The target is a DUF3717 domain-containing protein from Pseudomonas.

Target sequence: MTATVTVSIISRADLQDALVRCCDQHPASGNGHCLHPDAALMADLFGLMLHFRKDSTATADINPAIIAAFERWNKAE

Starting nanobody, numbered sequentially along the chain: QLQLVESGGGLVQAGGSMRLSCAASRNIALYISGWHRQAPGKQRELVAKIIGGIPFYADSVKGRFTISRDNTKNTVYLQMNSLKVEDTAVYYCAAHFVITGEDYWGQGTQVTVSS

A model of the two together, with the target as the first chain:
């Protein structure tokens, strides 16, 4: 079996970077239209991490749609 | 540059209900939206906020107040039921931009609960 590419931990810094990358490619221009759906999903997690003062979070308890959005915008290094 | 405009405040009898609205001038998906209040002689306090569809309430309003958000109207609501005289305050809409940490505030709307 091939190794999974699903991350086990998301840091707040990496999430912020992914969020910024998504927003840079899908800016709310002109008349304030909605942001890309991935940005909304990542912003939900980011806001919860700020609320609970977490620098990182395990992905086991996170909505898979949010993890997928993060992985789409988290660049491999 | 995010503008927040509250409406719905006024005078209401104890035991009554009131709904506050907060209209945002742009999409608020990247903001934590909420309501704060400041009673005479007291510090401003959090009443409710909504993060990722999950509401959070101050203990003093749990079970009586409901925060909600209408994504199509960029509007945040505070439904206040079973109002008490001690709920009398200026209510402020607030938004916290998750990327920069900047806070934006409305002008406030007076809620007065009479016995």
């Amino acid at each position: 079996m091939t190794a999974t590419v699903t991350v086990s931990i998301i840091s707040r810094a990496d999430l912020q970077d992914a969020l910024v990358r998504c927003c840079d490619q899908h800016p709310a221009s002109g008349n304030g239209h909605c942001l890309h759906p991935d940005a909304a999903l990542m912003a939900d997690l980011f806001g919860l991490m700020l609320h609970f003062r977490k620098d990182s979070t395990a992905t086991a308890d996170i909505n898979p749609a949010i993890i997928a959005a993060f992985e789409r915008w988290n660049k491999a290094e | 540059q995010l503008q927040l405009v509250e409406s719905g405040g006024g005078l209401v009898q104890a035991g009554g209900s009131m709904r506050l609205s907060c209209a945002a001038s742009r999409n608020i998906a990247l903001y934590i939206s909420g309501w704060h209040r400041q009673a005479p002689g007291k510090q401003r306090e959090l009443v409710a906020k909504i993060i990722g569809g999950i509401p959070f309430y101050a203990d003093s309003v749990k079970g009586r107040f409901t925060i909600s958000r209408d994504n199509t109207k960029n509007t945040v609501y505070l439904q206040m039921n079973s109002l008490k005289v001690e709920d009398t305050a200026v209510y402020y809409c607030a938004a916290h931009f998750v990327i920069t940490g900047e806070d934006y505030w409305g002008q406030g709307t007076q809620v007065t609960v009479s016995s």

The structures and binding effects described here may be plausible, but they are predictions, not measurements.

The first variant makes the replacement Ile51→Val in the binder's CDR2, where isoleucine rests against Gly47, Leu48 and His51 of a target helix. The change is predicted to be beneficial, and this variant becomes the current lead. Valine keeps the same partners, while binder Phe56 loses touch with target Leu48. The contacts offer no clear explanation, though a smaller side chain may fit more comfortably against the helix.

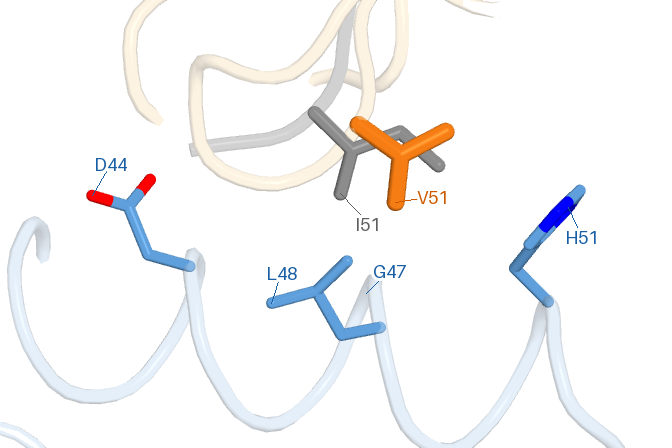
Ile51→Val, with the old side chain in gray, the new one in orange, and target Asp44, Gly47, Leu48 and His51 in blue. Throughout, dashed lines are the polar contacts of just the one model drawn; a bond that most other predictions lack is treated as absent in the text.

Lys49→Leu replaces a CDR2 lysine that hydrogen-bonds to target His51. By the score, the variant is far inferior to the current lead. It yields no reliable model of the complex, but a leucine side chain cannot form that hydrogen bond, which may account for the loss.

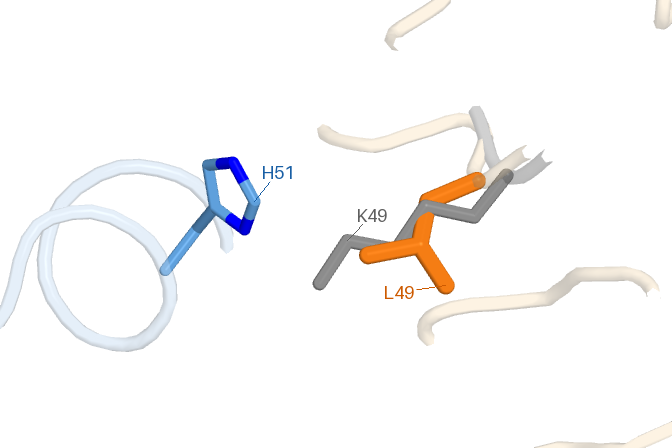
Lys49→Leu beside target His51.

In CDR3, Ile99→Leu alters a side chain lying against target Leu19. This variant is superior by the score and takes over as the current lead. Leucine reaches target Val20 as well as Leu19, suggesting that its branching better suits this nonpolar patch. CDR1 also adjusts and may contribute: binder Asn27 gains a backbone-to-backbone hydrogen bond with target Gly32, and binder Leu30 trades target Ala39 for Leu19 and Leu35.

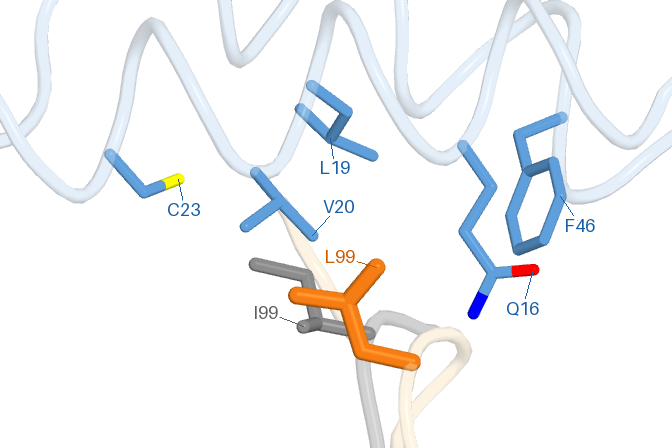
Ile99→Leu among target Gln16, Leu19, Val20, Cys23 and Phe46.

Ile28→Val shortens a CDR1 residue that has no persistent contact with the target. The predicted effect is neutral, so Ile28 stays. Valine finds no lasting partner either, as might be expected of a position outside the interface.

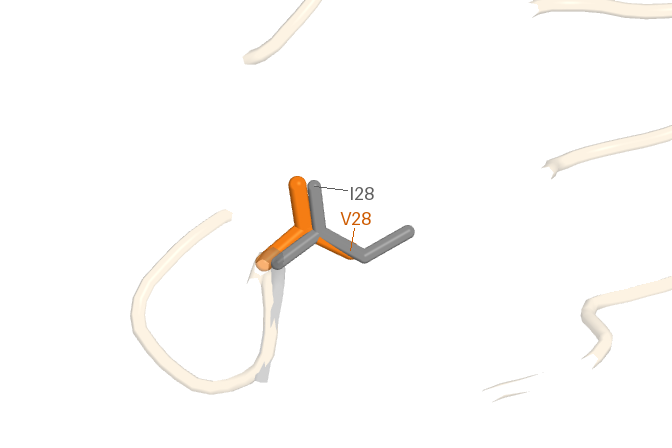
Ile28→Val, with no target residue near enough to show.

Phe56→His changes the CDR2 ring that leans on target His51 and Phe52. The replacement is predicted to be strongly deleterious. The binder can no longer be placed with confidence, perhaps because the smaller, more polar histidine is a poor substitute against these aromatic neighbors.

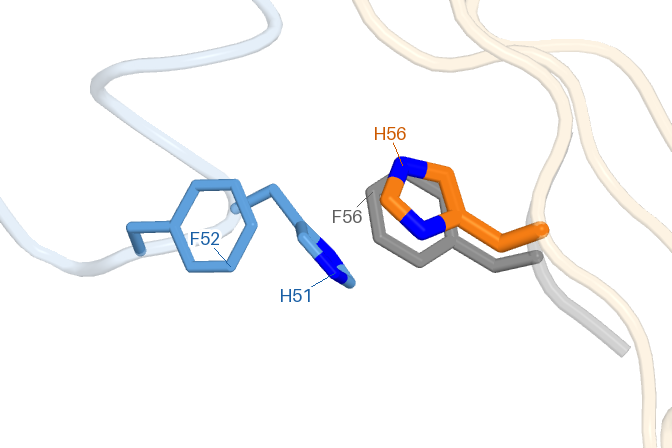
Phe56→His next to target His51 and Phe52.

Gly52→Ile adds a branched side chain where CDR2 only grazes target Asp44 and Leu48. The result is far inferior by the score, and no dependable binding arrangement emerges. There may be too little room for isoleucine, or the loop may need glycine's backbone freedom.

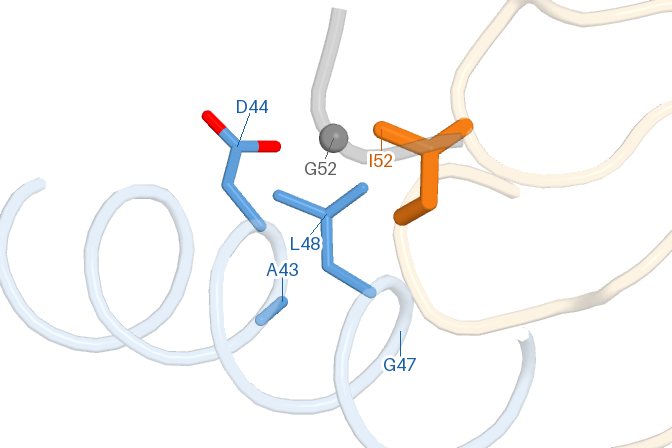
Gly52→Ile with target Ala43, Asp44, Gly47 and Leu48.

Ala29→Ile enlarges a CDR1 residue that touches target Ala40. This is predicted to be deleterious. Isoleucine still meets Ala40, and binder Tyr31 and Phe97 now engage target His33. However, binder Asn27 loses its backbone bond to target Gly32 and its contact with His33, while binder Leu30 leaves target Leu35. The extra bulk seems to shift the loop unfavorably.

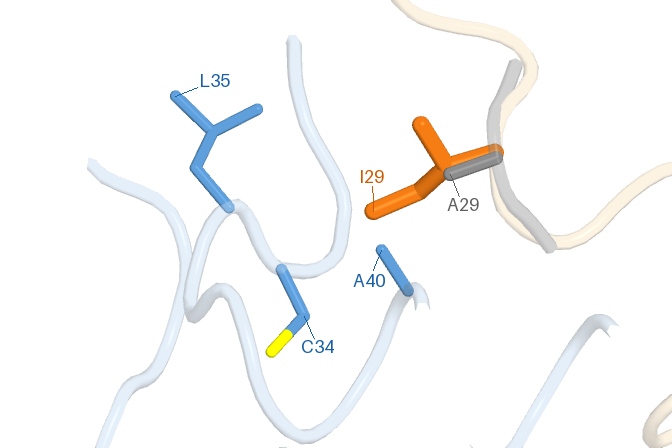
Ala29→Ile near target Cys34, Leu35 and Ala40.

Val51→Leu lengthens the CDR2 side chain nestled against target Gly47, Leu48 and His51. By the score it is greatly inferior to the current lead, and its placement on the target is uncertain. Leucine is also nonpolar, so the likely trouble is shape: it branches farther from the backbone and may crowd the helix.

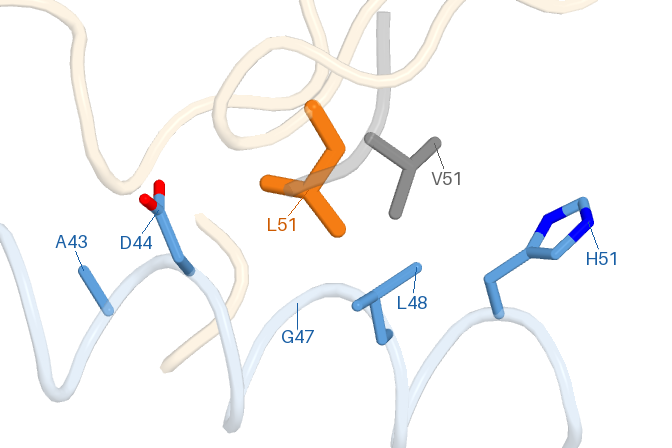
Val51→Leu laid onto the earlier design's pose, with target Gly47, Leu48 and His51.

Val98→Leu extends a CDR3 residue in contact with target Phe46 and Leu50. The replacement is predicted to be neutral and is not kept. Leucine retains Phe46 but exchanges Leu50 for target Ala43. Elsewhere, binder Phe56 and Leu99 pick up target Leu48 and Cys23, respectively, while binder Ala29 loses target Ala40. These gains and losses may simply cancel.

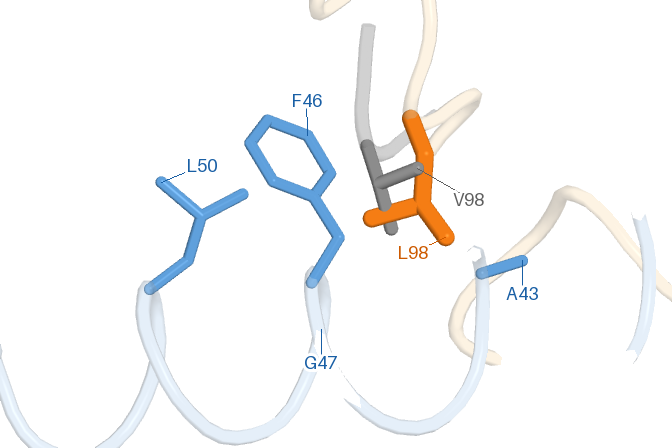
Val98→Leu facing target Ala43, Phe46, Gly47 and Leu50.

Val51→His puts a polar ring in place of the binder valine that meets target Gly47, Leu48 and His51. A strongly deleterious effect is predicted. With no trustworthy complex to inspect, a reasonable guess is that the ring is too large and too polar for this close approach.

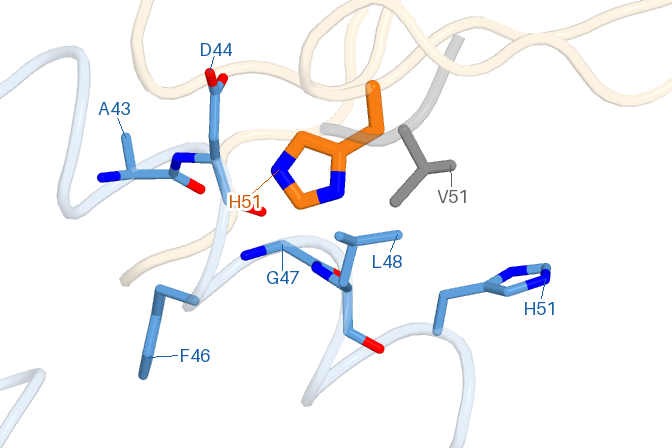
Binder Val51→His overlaid on the earlier design's pose, near target Gly47, Leu48 and His51.

In CDR1, Arg26→Tyr replaces an arginine that lies against Gly32 in a target loop. The variant is about level by the score, and the current lead stands. Tyrosine spreads across target Asn31, Gly32 and His33, and both it and binder Tyr31 hydrogen-bond to His33. Yet binder Asn27 loses its hold on that loop, and binder Leu30 swaps target Leu19 for Ala39. The new contacts appear only to compensate for the old.

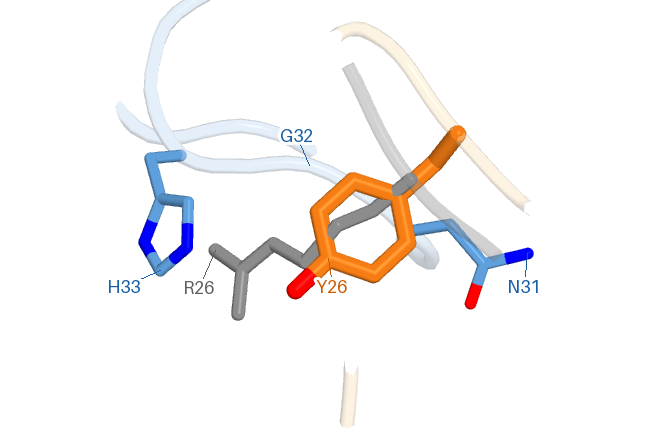
Arg26→Tyr alongside target Asn31, Gly32 and His33.

Val98→Ile adds a carbon to the CDR3 side chain touching target Phe46 and Leu50. Predicted to be beneficial, it joins Val51 and Leu99 in the current lead. Isoleucine keeps both partners and also reaches target Ala43, whereas leucine gains Ala43 but gives up Leu50. Retaining valine's branch near the backbone probably lets it extend without losing its seat.

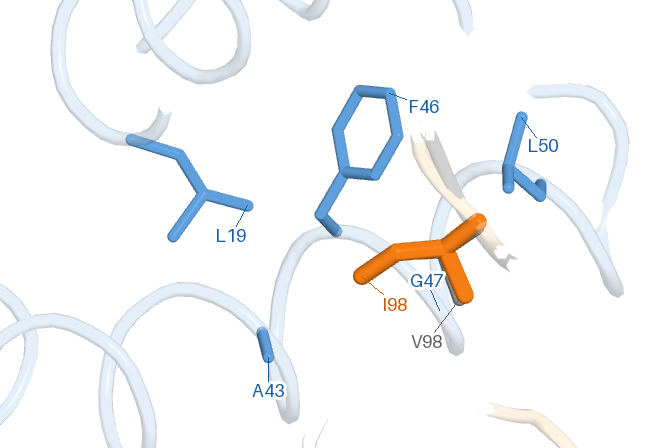
Val98→Ile amid target Leu19, Ala43, Phe46, Gly47 and Leu50.

Gly52→Ser introduces a small polar side chain where the binder's glycine brushes target Asp44 and Leu48. This variant is inferior by the score. Serine contacts both residues and hydrogen-bonds to the Asp44 backbone, but binder Ile54 comes away from Leu48. Even a small addition here seems to disturb neighboring packing by more than a hydrogen bond repays.

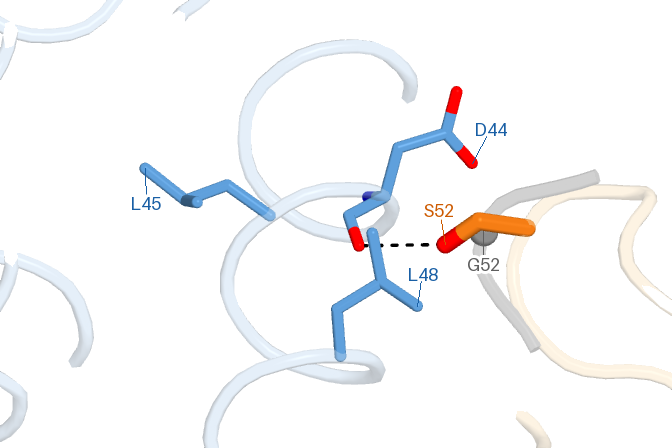
Gly52→Ser beside target Asp44, Leu45 and Leu48.

Leu99→Phe swaps in an aromatic ring for the CDR3 leucine that covers target Leu19 and Val20. The change is predicted to be deleterious. Phenylalanine keeps those partners and adds target Gln16, so the contacts do not explain the decline. A flat, rigid ring may match the surface less well.

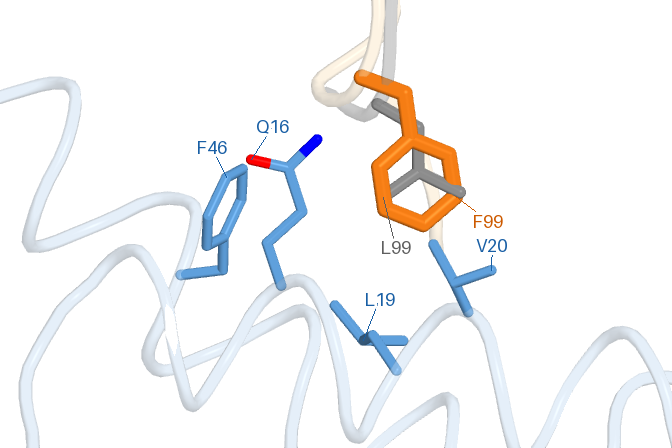
Leu99→Phe with target Gln16, Leu19, Val20 and Phe46.

Gly52→His places a ring at the CDR2 position that skims target Asp44 and Leu48. The score marks it as far inferior to the current lead. Histidine hydrogen-bonds to target Asp44 and the Ala43 backbone and presses against Asp44 and Gly47, while binder Val51 loses Gly47. As with serine, the new side chain appears to make its contacts at a neighbor's expense.

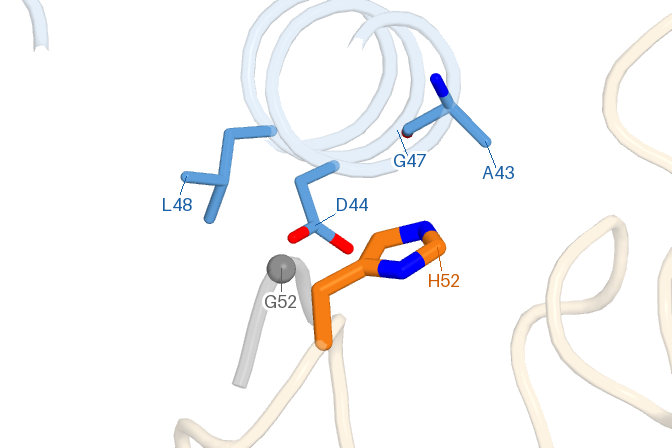
Gly52→His near target Ala43, Asp44, Gly47 and Leu48.

Leu30→Tyr changes the CDR1 residue that bridges target Leu19 and Leu35. Its predicted effect is severely deleterious. Tyrosine instead meets target His33, Cys34, Ala39 and Ala43, with a hydrogen bond to the Cys34 backbone. Binder Arg26 and Tyr31 engage target His33, and binder Arg69 forms a salt bridge with target Asp44. These additions apparently cannot make up for the lost nonpolar packing among the leucines.

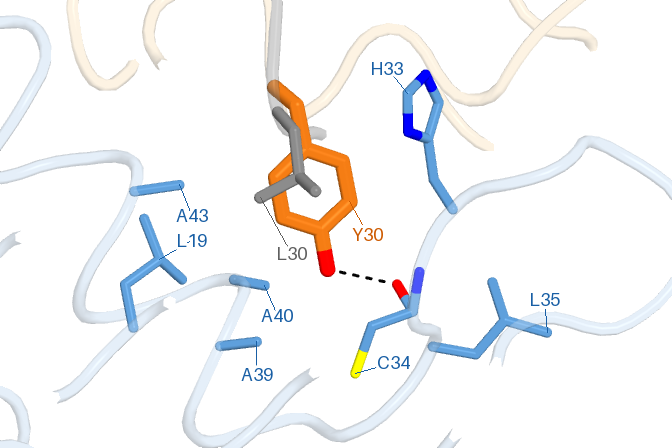
Leu30→Tyr among target Leu19, His33, Cys34, Leu35, Ala39 and Ala43.

Ile32→Val trims a CDR1 side chain that rests on target Gly47. The variant is inferior by the score. Valine has no lasting target contact, although binder Asn27 gains one with target Leu35. Because glycine has no side chain to meet it halfway, the binder probably needs isoleucine's reach.

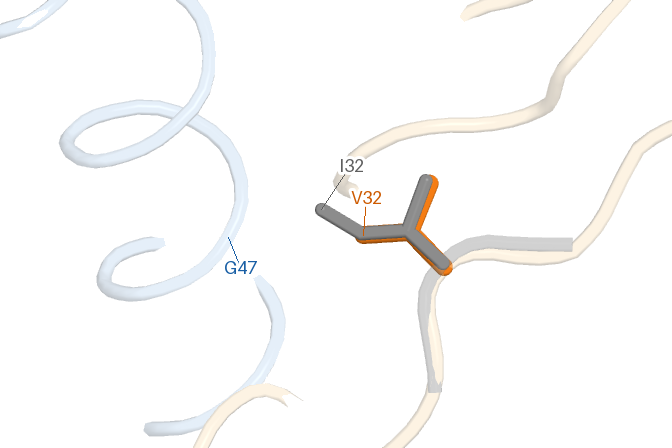
Ile32→Val opposite target Gly47.

Val51→Tyr brings a large aromatic group to the binder position facing target Gly47, Leu48 and His51. It is predicted to be highly deleterious, and no convincing bound arrangement is found. Crowding is the likely cause, consistent with valine faring better here than isoleucine, leucine or histidine.

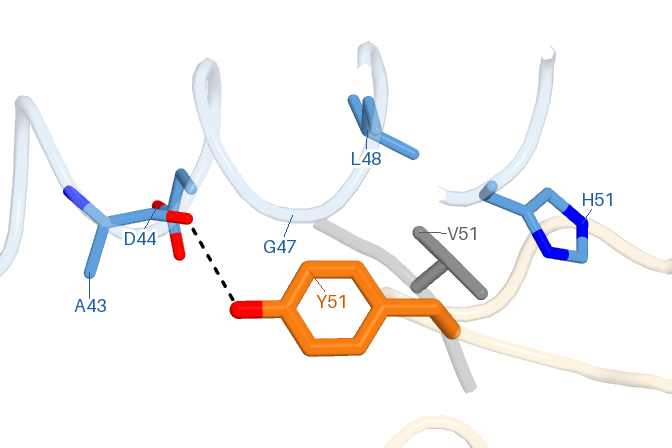
Val51→Tyr superimposed on the earlier design's pose, with target Gly47, Leu48 and His51.

The best design overall carries Ile51→Val, Val98→Ile and Ile99→Leu. It is far superior to the starting nanobody by the score, and its interface is predicted with confidence.

Final sequence: QLQLVESGGGLVQAGGSMRLSCAASRNIALYISGWHRQAPGKQRELVAKIVGGIPFYADSVKGRFTISRDNTKNTVYLQMNSLKVEDTAVYYCAAHFILTGEDYWGQGTQVTVSS

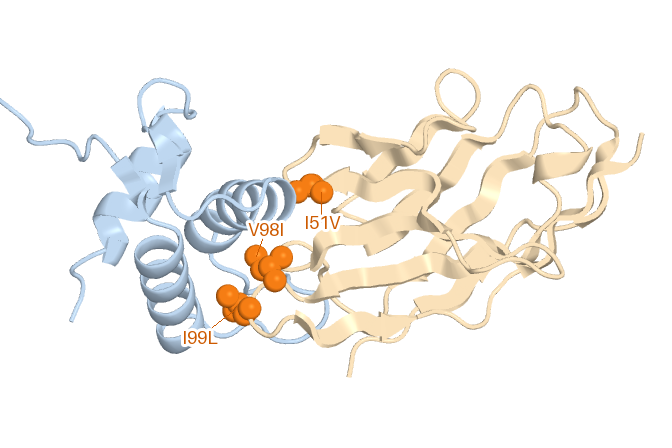
The whole final complex, with the target in pale blue, the binder in pale orange, and side chains that differ from the start as orange spheres.

Against this target, the predictions favor closely fitted nonpolar side chains. Along the target helix spanning Ala43 to Phe52, the binder does best with a compact valine at 51, isoleucines at 32 and 98, and phenylalanine at 56, with Ile54 covering target Leu48 and Lys49 supplying a hydrogen bond to target His51. Leucines at binder positions 30 and 99 suit the patch formed by target Leu19, Val20 and Leu35.

The predictions also favor keeping binder Gly52 and Ala29 small, and avoiding extra bulk at 51, aromatic rings at 30 and 99, a shorter side chain at 32, leucine at 49 and histidine at 56. Added hydrogen bonds bring no predicted advantage in these variants when they displace existing packing.